Researcher: The surface our 92-residue minibinder covers runs across the strands of Coenzyme PQQ synthesis protein D (PqqD), from Actinomycetes, and onto the neighbouring helices.

The target is: MTFALSPDVSITDVGDGMVLLDERGGRYFQLNETGALVLRRVLAGVAVDAVVAELRDRHPDAAGRVADDVSGIIDSLCAAEVVVR

The starting binder is: MLREKIEKFFKEMGIESEFIEILFNSRLEPEYDSELAYPVVKNPYDNLFEILEEAGFEVKYMERQDVIVIALQKLSEEEILERLEKVKEKLQ

Structure prediction before any mutation:
Amino acid sequence: MTFALSPDVSITDVGDGMVLLDERGGRYFQLNETGALVLRRVLAGVAVDAVVAELRDRHPDAAGRVADDVSGIIDSLCAAEVVVR
Amino acid sequence: MLREKIEKFFKEMGIESEFIEILFNSRLEPEYDSELAYPVVKNPYDNLFEILEEAGFEVKYMERQDVIVIALQKLSEEEILERLEKVKEKLQ
Repeated sequence: MTFALSPDVSITDVGDGMVLLDERGGRYFQLNETGALVLRRVLAGVAVDAVVAELRDRHPDAAGRVADDVSGIIDSLCAAEVVVR
Repeated sequence: MLREKIEKFFKEMGIESEFIEILFNSRLEPEYDSELAYPVVKNPYDNLFEILEEAGFEVKYMERQDVIVIALQKLSEEEILERLEKVKEKLQ
């Protein structure tokens, strides 16, 4: 599965996360550190399963939640039209 | 509650503000998962960016939109309110 950033969206790193601007609609969106990591990986072409594995390694105490969190982040990005597949 | 205090502060100082929509609030790091959304402010003063930085906020100026984004991650309510009081002192 390949994801690309929507052409009207720009990314600005702020703090440990990022701010996304949809210039078409004039809306700002925020991602926390985990969300920003997921976005960076999928835009770089990393498979979703590999992103899940990476986050499970980073957060062993939360490993059971990682797959749902990654799915939720990707669903939110698609719903907001930040990314296209 | 804190969001309302921040909105009231900027309104009383004549600064238009809104909060950015959070797309996802990860549960992997509980303190980070509860982080307040960042305010975006219109810049009605020549020196607002500098004053926010001097008060201790991490800020980004978005030139095309002429707005300032204020990062609030990992700051407590007490820290945020204290820094806003410093901003008020410098604007007076």

Modeller: Binder strands and loops lie over the target's strands, while a long binder loop reaches the helices. All structures and binding changes here are computed, with no measurement to confirm them. Each design is compared with the parent, the best binder so far.

Researcher: What happens with the binder swap Ala37→Leu?

Modeller: Predicted affinity is lower, so the parent stays. Either side chain at this loop position only grazes target Gln30. Binder Tyr38 gains contacts with target Val14 and Val19, so the contacts don't explain the drop.

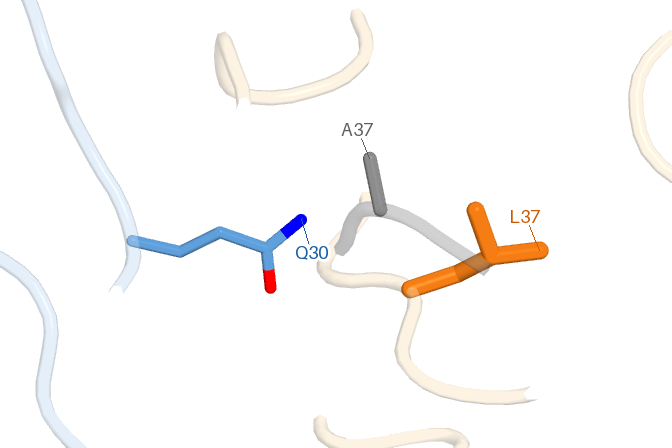
Ala37→Leu beside target Gln30, with the old side chain gray, the new one orange and target residues blue. In every panel, a dashed line is a polar contact in that particular model; the text follows the consensus of the predictions, so the two can differ.

Researcher: And Glu21→Ala + Phe24→Leu + Asn25→Asp + Val40→Arg?

Modeller: Computed binding goes down sharply, and the complex cannot be placed reliably. In the parent, Glu21 forms a salt bridge with target Arg27, Phe24 lies against a target helix at Ile73, Asn25 brushes target Asn32, and Val40 rests on target Tyr28. The swaps remove an ion pair, trim a hydrophobe and add charges, but no single one can be blamed.

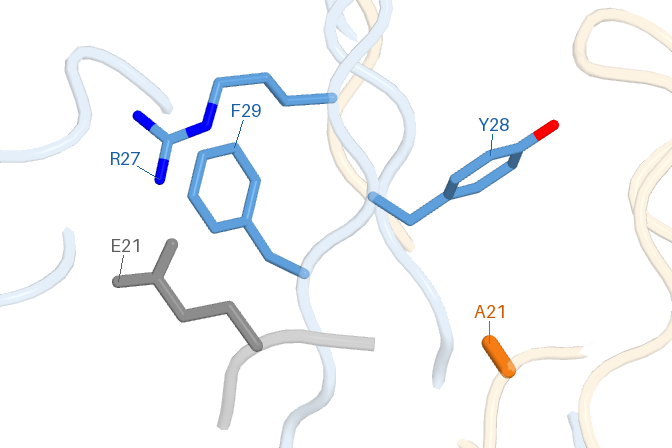
Glu21→Ala, overlaid on the parent's pose, with target Arg27, Tyr28 and Phe29.

Researcher: What about Leu23→Ser?

Modeller: Predicted affinity rises, making this the new parent. Leu23 packs against target Phe29 and Leu31, whereas the small, polar serine hydrogen-bonds to target Gln30. The loop also rearranges: binder Ile22 takes over Glu21's backbone pairing with Gln30, Glu21 loses its salt bridge, and binder Phe24 moves onto Phe29. The benefit may come from making room for that aromatic ring.

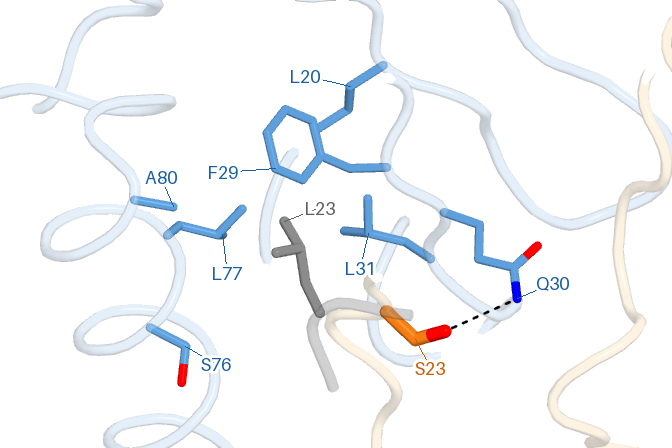
Leu23→Ser with target Phe29, Gln30, Leu31 and Ser76.

Researcher: How does Tyr38→Phe + Glu58→Asp fare?

Modeller: It scores above the parent, and both swaps carry forward. Without a hydroxyl, residue 38 loses its hydrogen bonds to the target backbone at Val14, Gly17 and Met18, but the ring still covers Val14, Gly17, Val19 and Gln30. The shorter Asp58 touches target Gly15 as glutamate does. Those hydrogen bonds seem dispensable, though neither swap can take the credit alone.

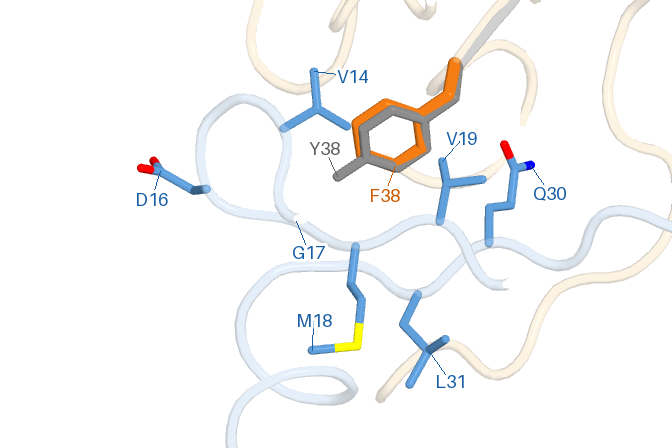
Tyr38→Phe among target Val14, Gly17, Met18, Val19 and Gln30.

Researcher: What does Phe24→Tyr do?

Modeller: Predicted affinity falls. Phe24 now nestles between the target's strand and helix, against Phe29, Leu31, Ser76, Leu77 and Ala80. Tyrosine loses Leu31, and binder Glu29 and Phe38 give up hydrogen bonds to target Glu33 and Gln30. This largely nonpolar pocket probably accommodates a hydroxyl poorly, and Phe24 stays.

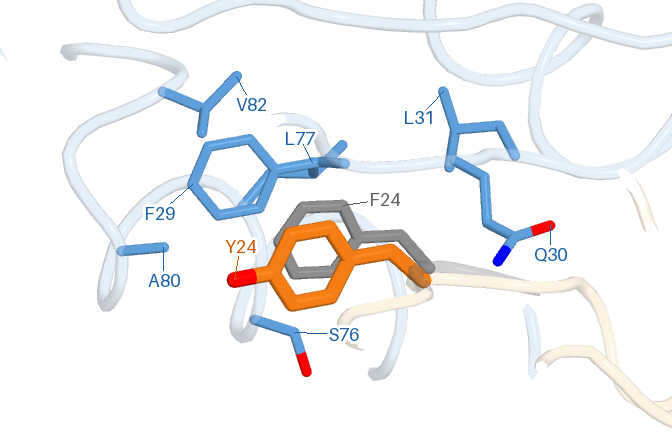
Phe24→Tyr with target Phe29, Leu31, Ser76, Leu77 and Ala80.

Researcher: And Glu35→Asp + Met62→Gln?

Modeller: Computed binding goes down. Loop residue 35 has little to do with the target in either form. Met62, on the binder's second strand, packs against target Thr12, Leu21 and Tyr28, while glutamine only skims Ser10 and Thr12. Putting a polar amide over that hydrophobic patch is the likelier cost, though the swaps are not separated.

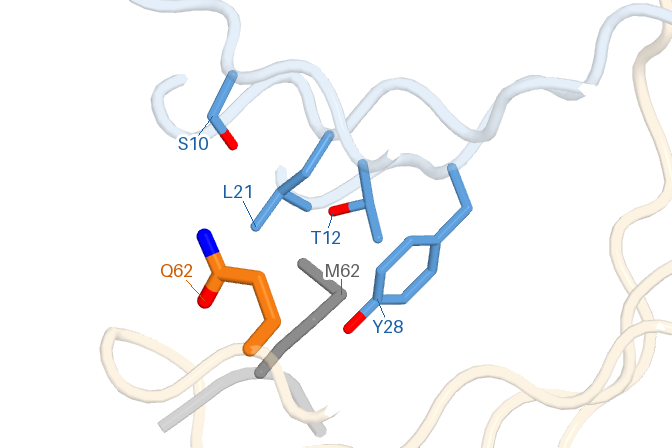
Met62→Gln near target Ser10, Thr12, Leu21 and Tyr28.

Researcher: What about Ile22→Glu + Arg27→Pro?

Modeller: This design scores below the parent. Glu22 keeps isoleucine's contact with target Phe29 and backbone pairing with Gln30, and adds a salt bridge to target Arg27. Binder Arg27, however, makes a backbone hydrogen bond to target Asp69, and proline, which has no amide hydrogen, merely rests there. Binder Ser26 also loses its bond to Asp69, so disturbing this stretch may outweigh the new ion pair.

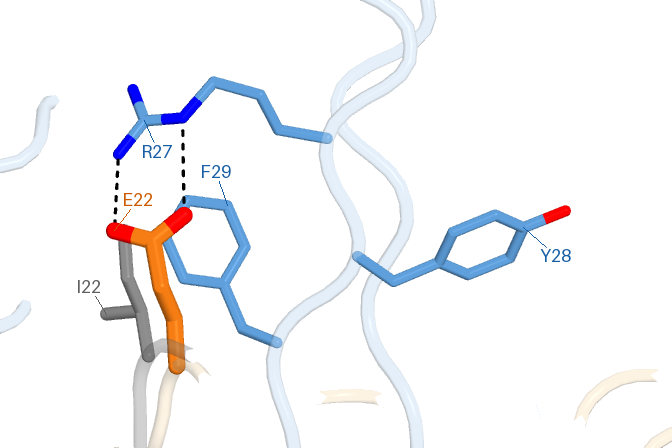
Ile22→Glu with target Arg27, Tyr28 and Phe29.

Researcher: How about Met62→Tyr + Gln73→Asn?

Modeller: Predicted affinity is much lower. Tyr62 hydrogen-bonds to target Thr12 and still touches Leu21, but loses Tyr28. Residue 73 goes from loose contacts around target Asp16 to resting on Val14. Binder Ser23 and Phe38 lose hydrogen bonds to target Gln30, and Lys74 loses its salt bridge to target Glu33. A rigid ring may fit worse than flexible methionine, but the paired swap leaves that uncertain.

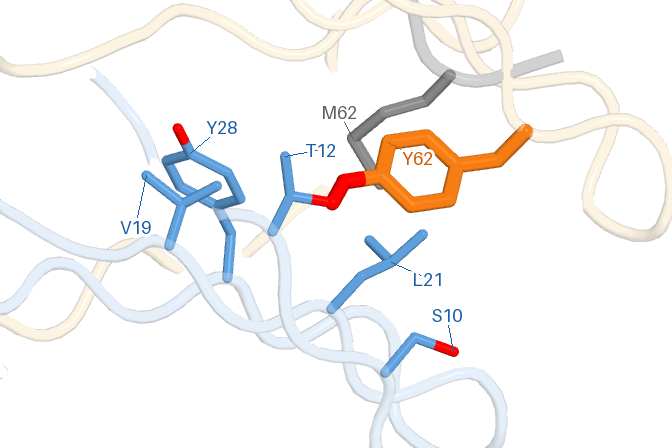
Met62→Tyr with target Thr12, Val19, Leu21 and Tyr28.

Researcher: What comes of Ile20→Tyr + Arg27→Ala?

Modeller: Computed binding goes down a long way. Ile20 fits among target Val19, Tyr28, Phe29 and Gln30, of which tyrosine reaches only Tyr28. Ala27 preserves the backbone bond to target Asp69. The contacts suggest the ring is too large for isoleucine's niche, although losing arginine could contribute.

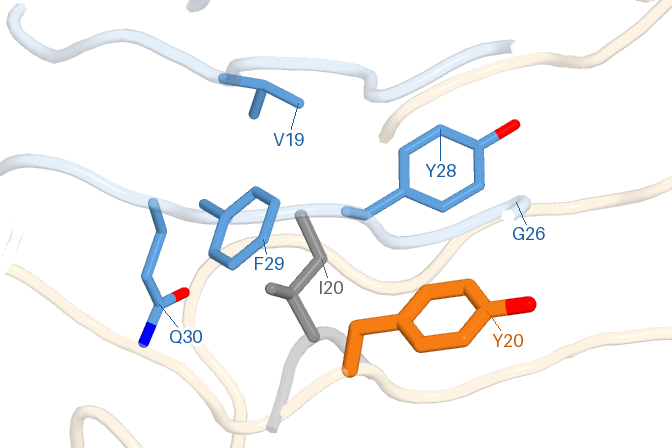
Ile20→Tyr beside target Val19, Tyr28, Phe29 and Gln30.

Researcher: And Leu28→Lys + Lys60→Val + Ala71→Lys + Lys74→Asp?

Modeller: Predicted affinity falls steeply, with no trustworthy binding arrangement. In the parent, Leu28 tucks against target Leu55, His59 and Val66, Lys60 lies across target Thr12 and Val14, Ala71 touches Val14 too, and Lys74 pairs with target Asp16 and Glu33. Charges at hydrophobic contacts and an acid facing acids could each hurt, and their effects can't be disentangled.

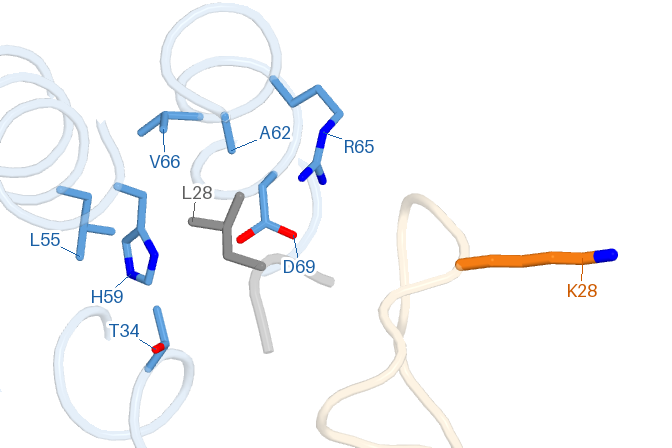
Leu28→Lys, overlaid on the parent's pose, with target Leu55, His59, Arg65, Val66 and Asp69.

Researcher: What does Glu29→Asp + Phe38→Tyr give?

Modeller: Predicted affinity is about the same, and the parent is kept. Like glutamate, Asp29 hydrogen-bonds to target Thr34 and the backbone of Glu33 and Thr34. It also bonds to Asn32 and avoids the close approach to Glu33's negative charge. Tyr38 keeps most of phenylalanine's packing, including target Val14 and Val19. Both swaps may be tolerated, or their effects may cancel.

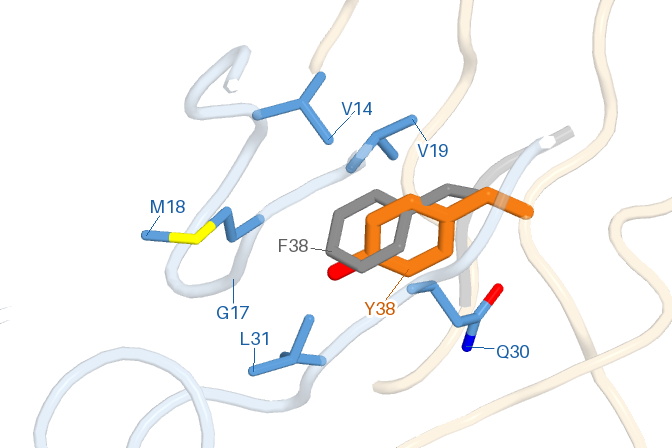
Phe38→Tyr with target Val14, Gly17, Val19 and Gln30.

Researcher: How does Asn25→Val + Asp58→Asn + Gln65→Glu + Ile70→Met compare?

Modeller: It scores below the parent. Valine still touches target Asn32 but cannot make asparagine's side-chain hydrogen bond to the backbone there. Residues 58, 65 and 70 keep their contacts with target Gly15, Leu21 and, faintly, Val14, while binder Met62 slips off target Thr12. The missing hydrogen bond is one plausible cause, and the altered charges are another.

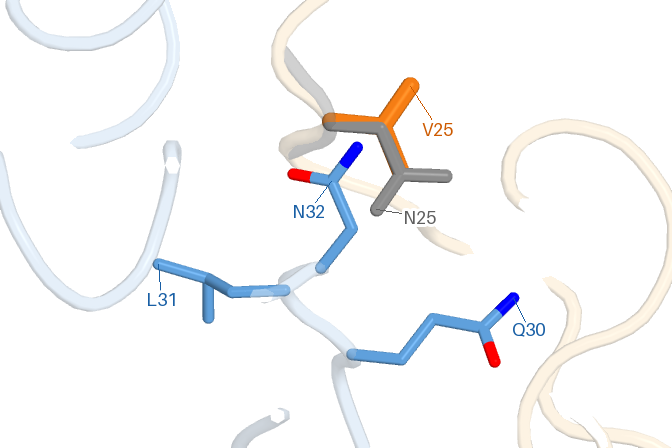
Asn25→Val near target Gln30, Leu31 and Asn32.

Researcher: What about Val69→Trp?

Modeller: Predicted affinity is far lower. Val69, on the binder's third strand, touches target Val14, and tryptophan extends to Val19 and Tyr28 as well. But binder Ile20 loses its hold on target Val19, Phe29 and Gln30. The bulky ring appears to crowd out a well-fitted neighbour.

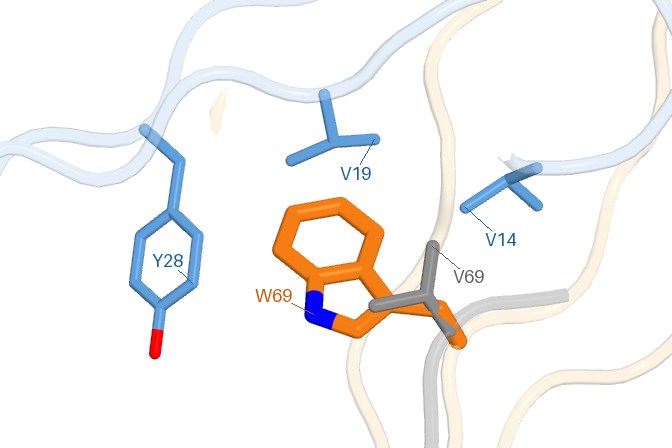
Val69→Trp against target Val14, Val19 and Tyr28.

Researcher: And Ile22→Glu + Leu36→Thr + Gln65→Lys + Gln73→Asn?

Modeller: Computed binding goes up, and this design becomes the parent. Asn73 replaces glutamine's glancing contacts with a hydrogen bond to target Asp16. Glu22 holds target Phe29 and Gln30 as isoleucine does, Lys65 stays on target Leu21, and residue 36 remains off the interface. Binder Ile20 gains a backbone bond to Gln30, while Ser23 and Phe38 lose their hydrogen bonds to it. Glu22 and Asn73 each appear earlier in lower-scoring designs, so the gain can only be credited to the combination.

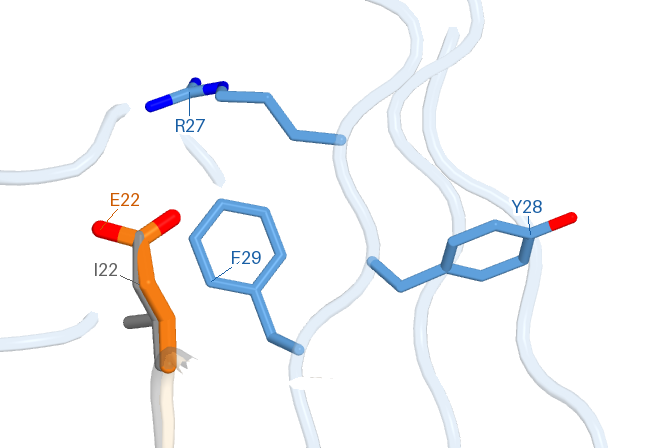
Ile22→Glu alongside target Arg27, Tyr28 and Phe29.

Researcher: What happens with Arg64→Lys?

Modeller: Computed binding is essentially unchanged, so Arg64 stays. Both side chains form a salt bridge with target Glu23, suggesting that either positive group serves. Binder Glu22 picks up a salt bridge with target Arg27, without any evident net benefit.

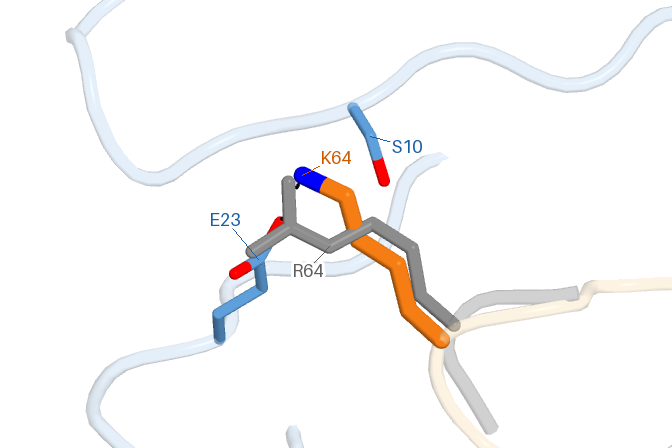
Arg64→Lys with target Ser10 and Glu23.

Researcher: And Phe24→Gly?

Modeller: Predicted affinity falls. Glycine keeps the backbone pairing with target Gln30 but vacates the pocket formed by Phe29, Leu31, Ser76, Leu77 and Ala80. Binder Leu28 also loses touch with target Leu55. Taken with the tyrosine result, this suggests the pocket prefers to be filled by something wholly nonpolar.

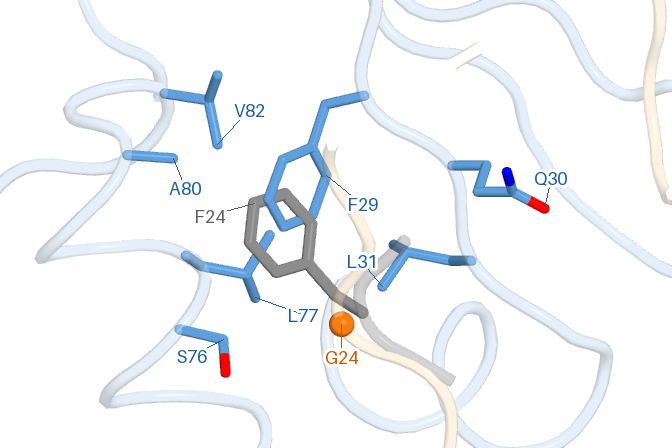
Phe24→Gly with target Phe29, Gln30, Leu31, Leu77 and Ala80.

Researcher: What about Glu29→Ser?

Modeller: It scores below the parent. Serine retains a hydrogen bond to target Thr34, but loses glutamate's packing and its bonds to the backbone of Glu33 and Thr34. These residues begin a helix, where free amide groups welcome a carboxylate. Aspartate keeps those bonds in the design that scores level, so capping the helix probably outweighs repulsion from Glu33.

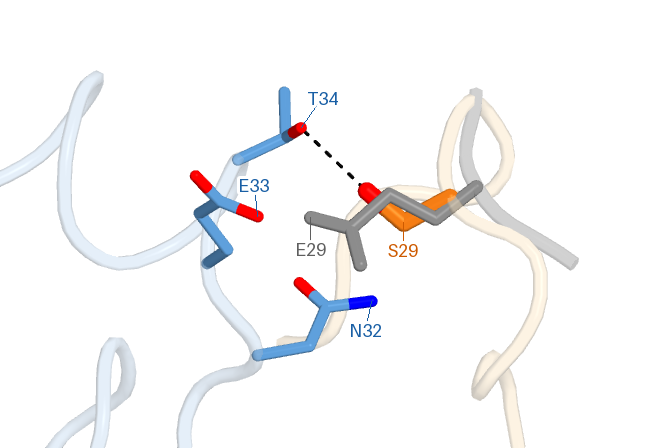
Glu29→Ser beside target Asn32, Glu33 and Thr34.

Researcher: Which design is best overall?

Modeller: The one carrying Ile22→Glu + Leu23→Ser + Leu36→Thr + Tyr38→Phe + Glu58→Asp + Gln65→Lys + Gln73→Asn. Its predicted affinity is far higher than the starting binder's, and its interface is modelled with confidence.

Its sequence is: MLREKIEKFFKEMGIESEFIEESFNSRLEPEYDSETAFPVVKNPYDNLFEILEEAGFDVKYMERKDVIVIALNKLSEEEILERLEKVKEKLQ

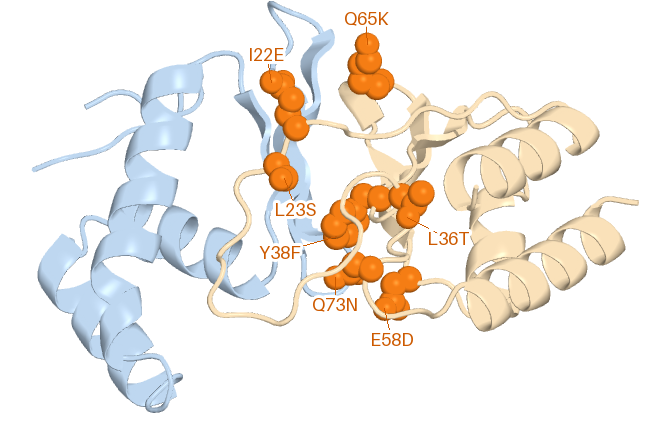
The whole final complex, with the target pale blue, the binder pale orange and side chains that differ from the start as orange spheres.

Researcher: So what does this target want from a binder?

Modeller: The predictions favor a loop whose backbone pairs with target Gln30, with a small serine at binder position 23 and Phe24 filling the pocket by target Phe29, Leu31 and Leu77. They also favor a carboxylate at binder position 29 to cap the helix at target Glu33 and Thr34.

Across the target's strands, they favor fitted hydrophobic side chains: binder Ile20, Met62 and Val69, plus an aromatic ring at 38. Binder Leu28 against the helices, Asn25 at target Asn32, and positive groups at binder 64 and 74 facing target Glu23 and Asp16 look worth keeping, though the evidence is less direct.

The predictions argue against leucine at binder 37, tyrosine or glycine at 24, serine at 29 and tryptophan at 69. More tentatively, from combined swaps, they discourage tyrosine at 20, proline at 27, glutamine or tyrosine at 62, and charges on the hydrophobic patches.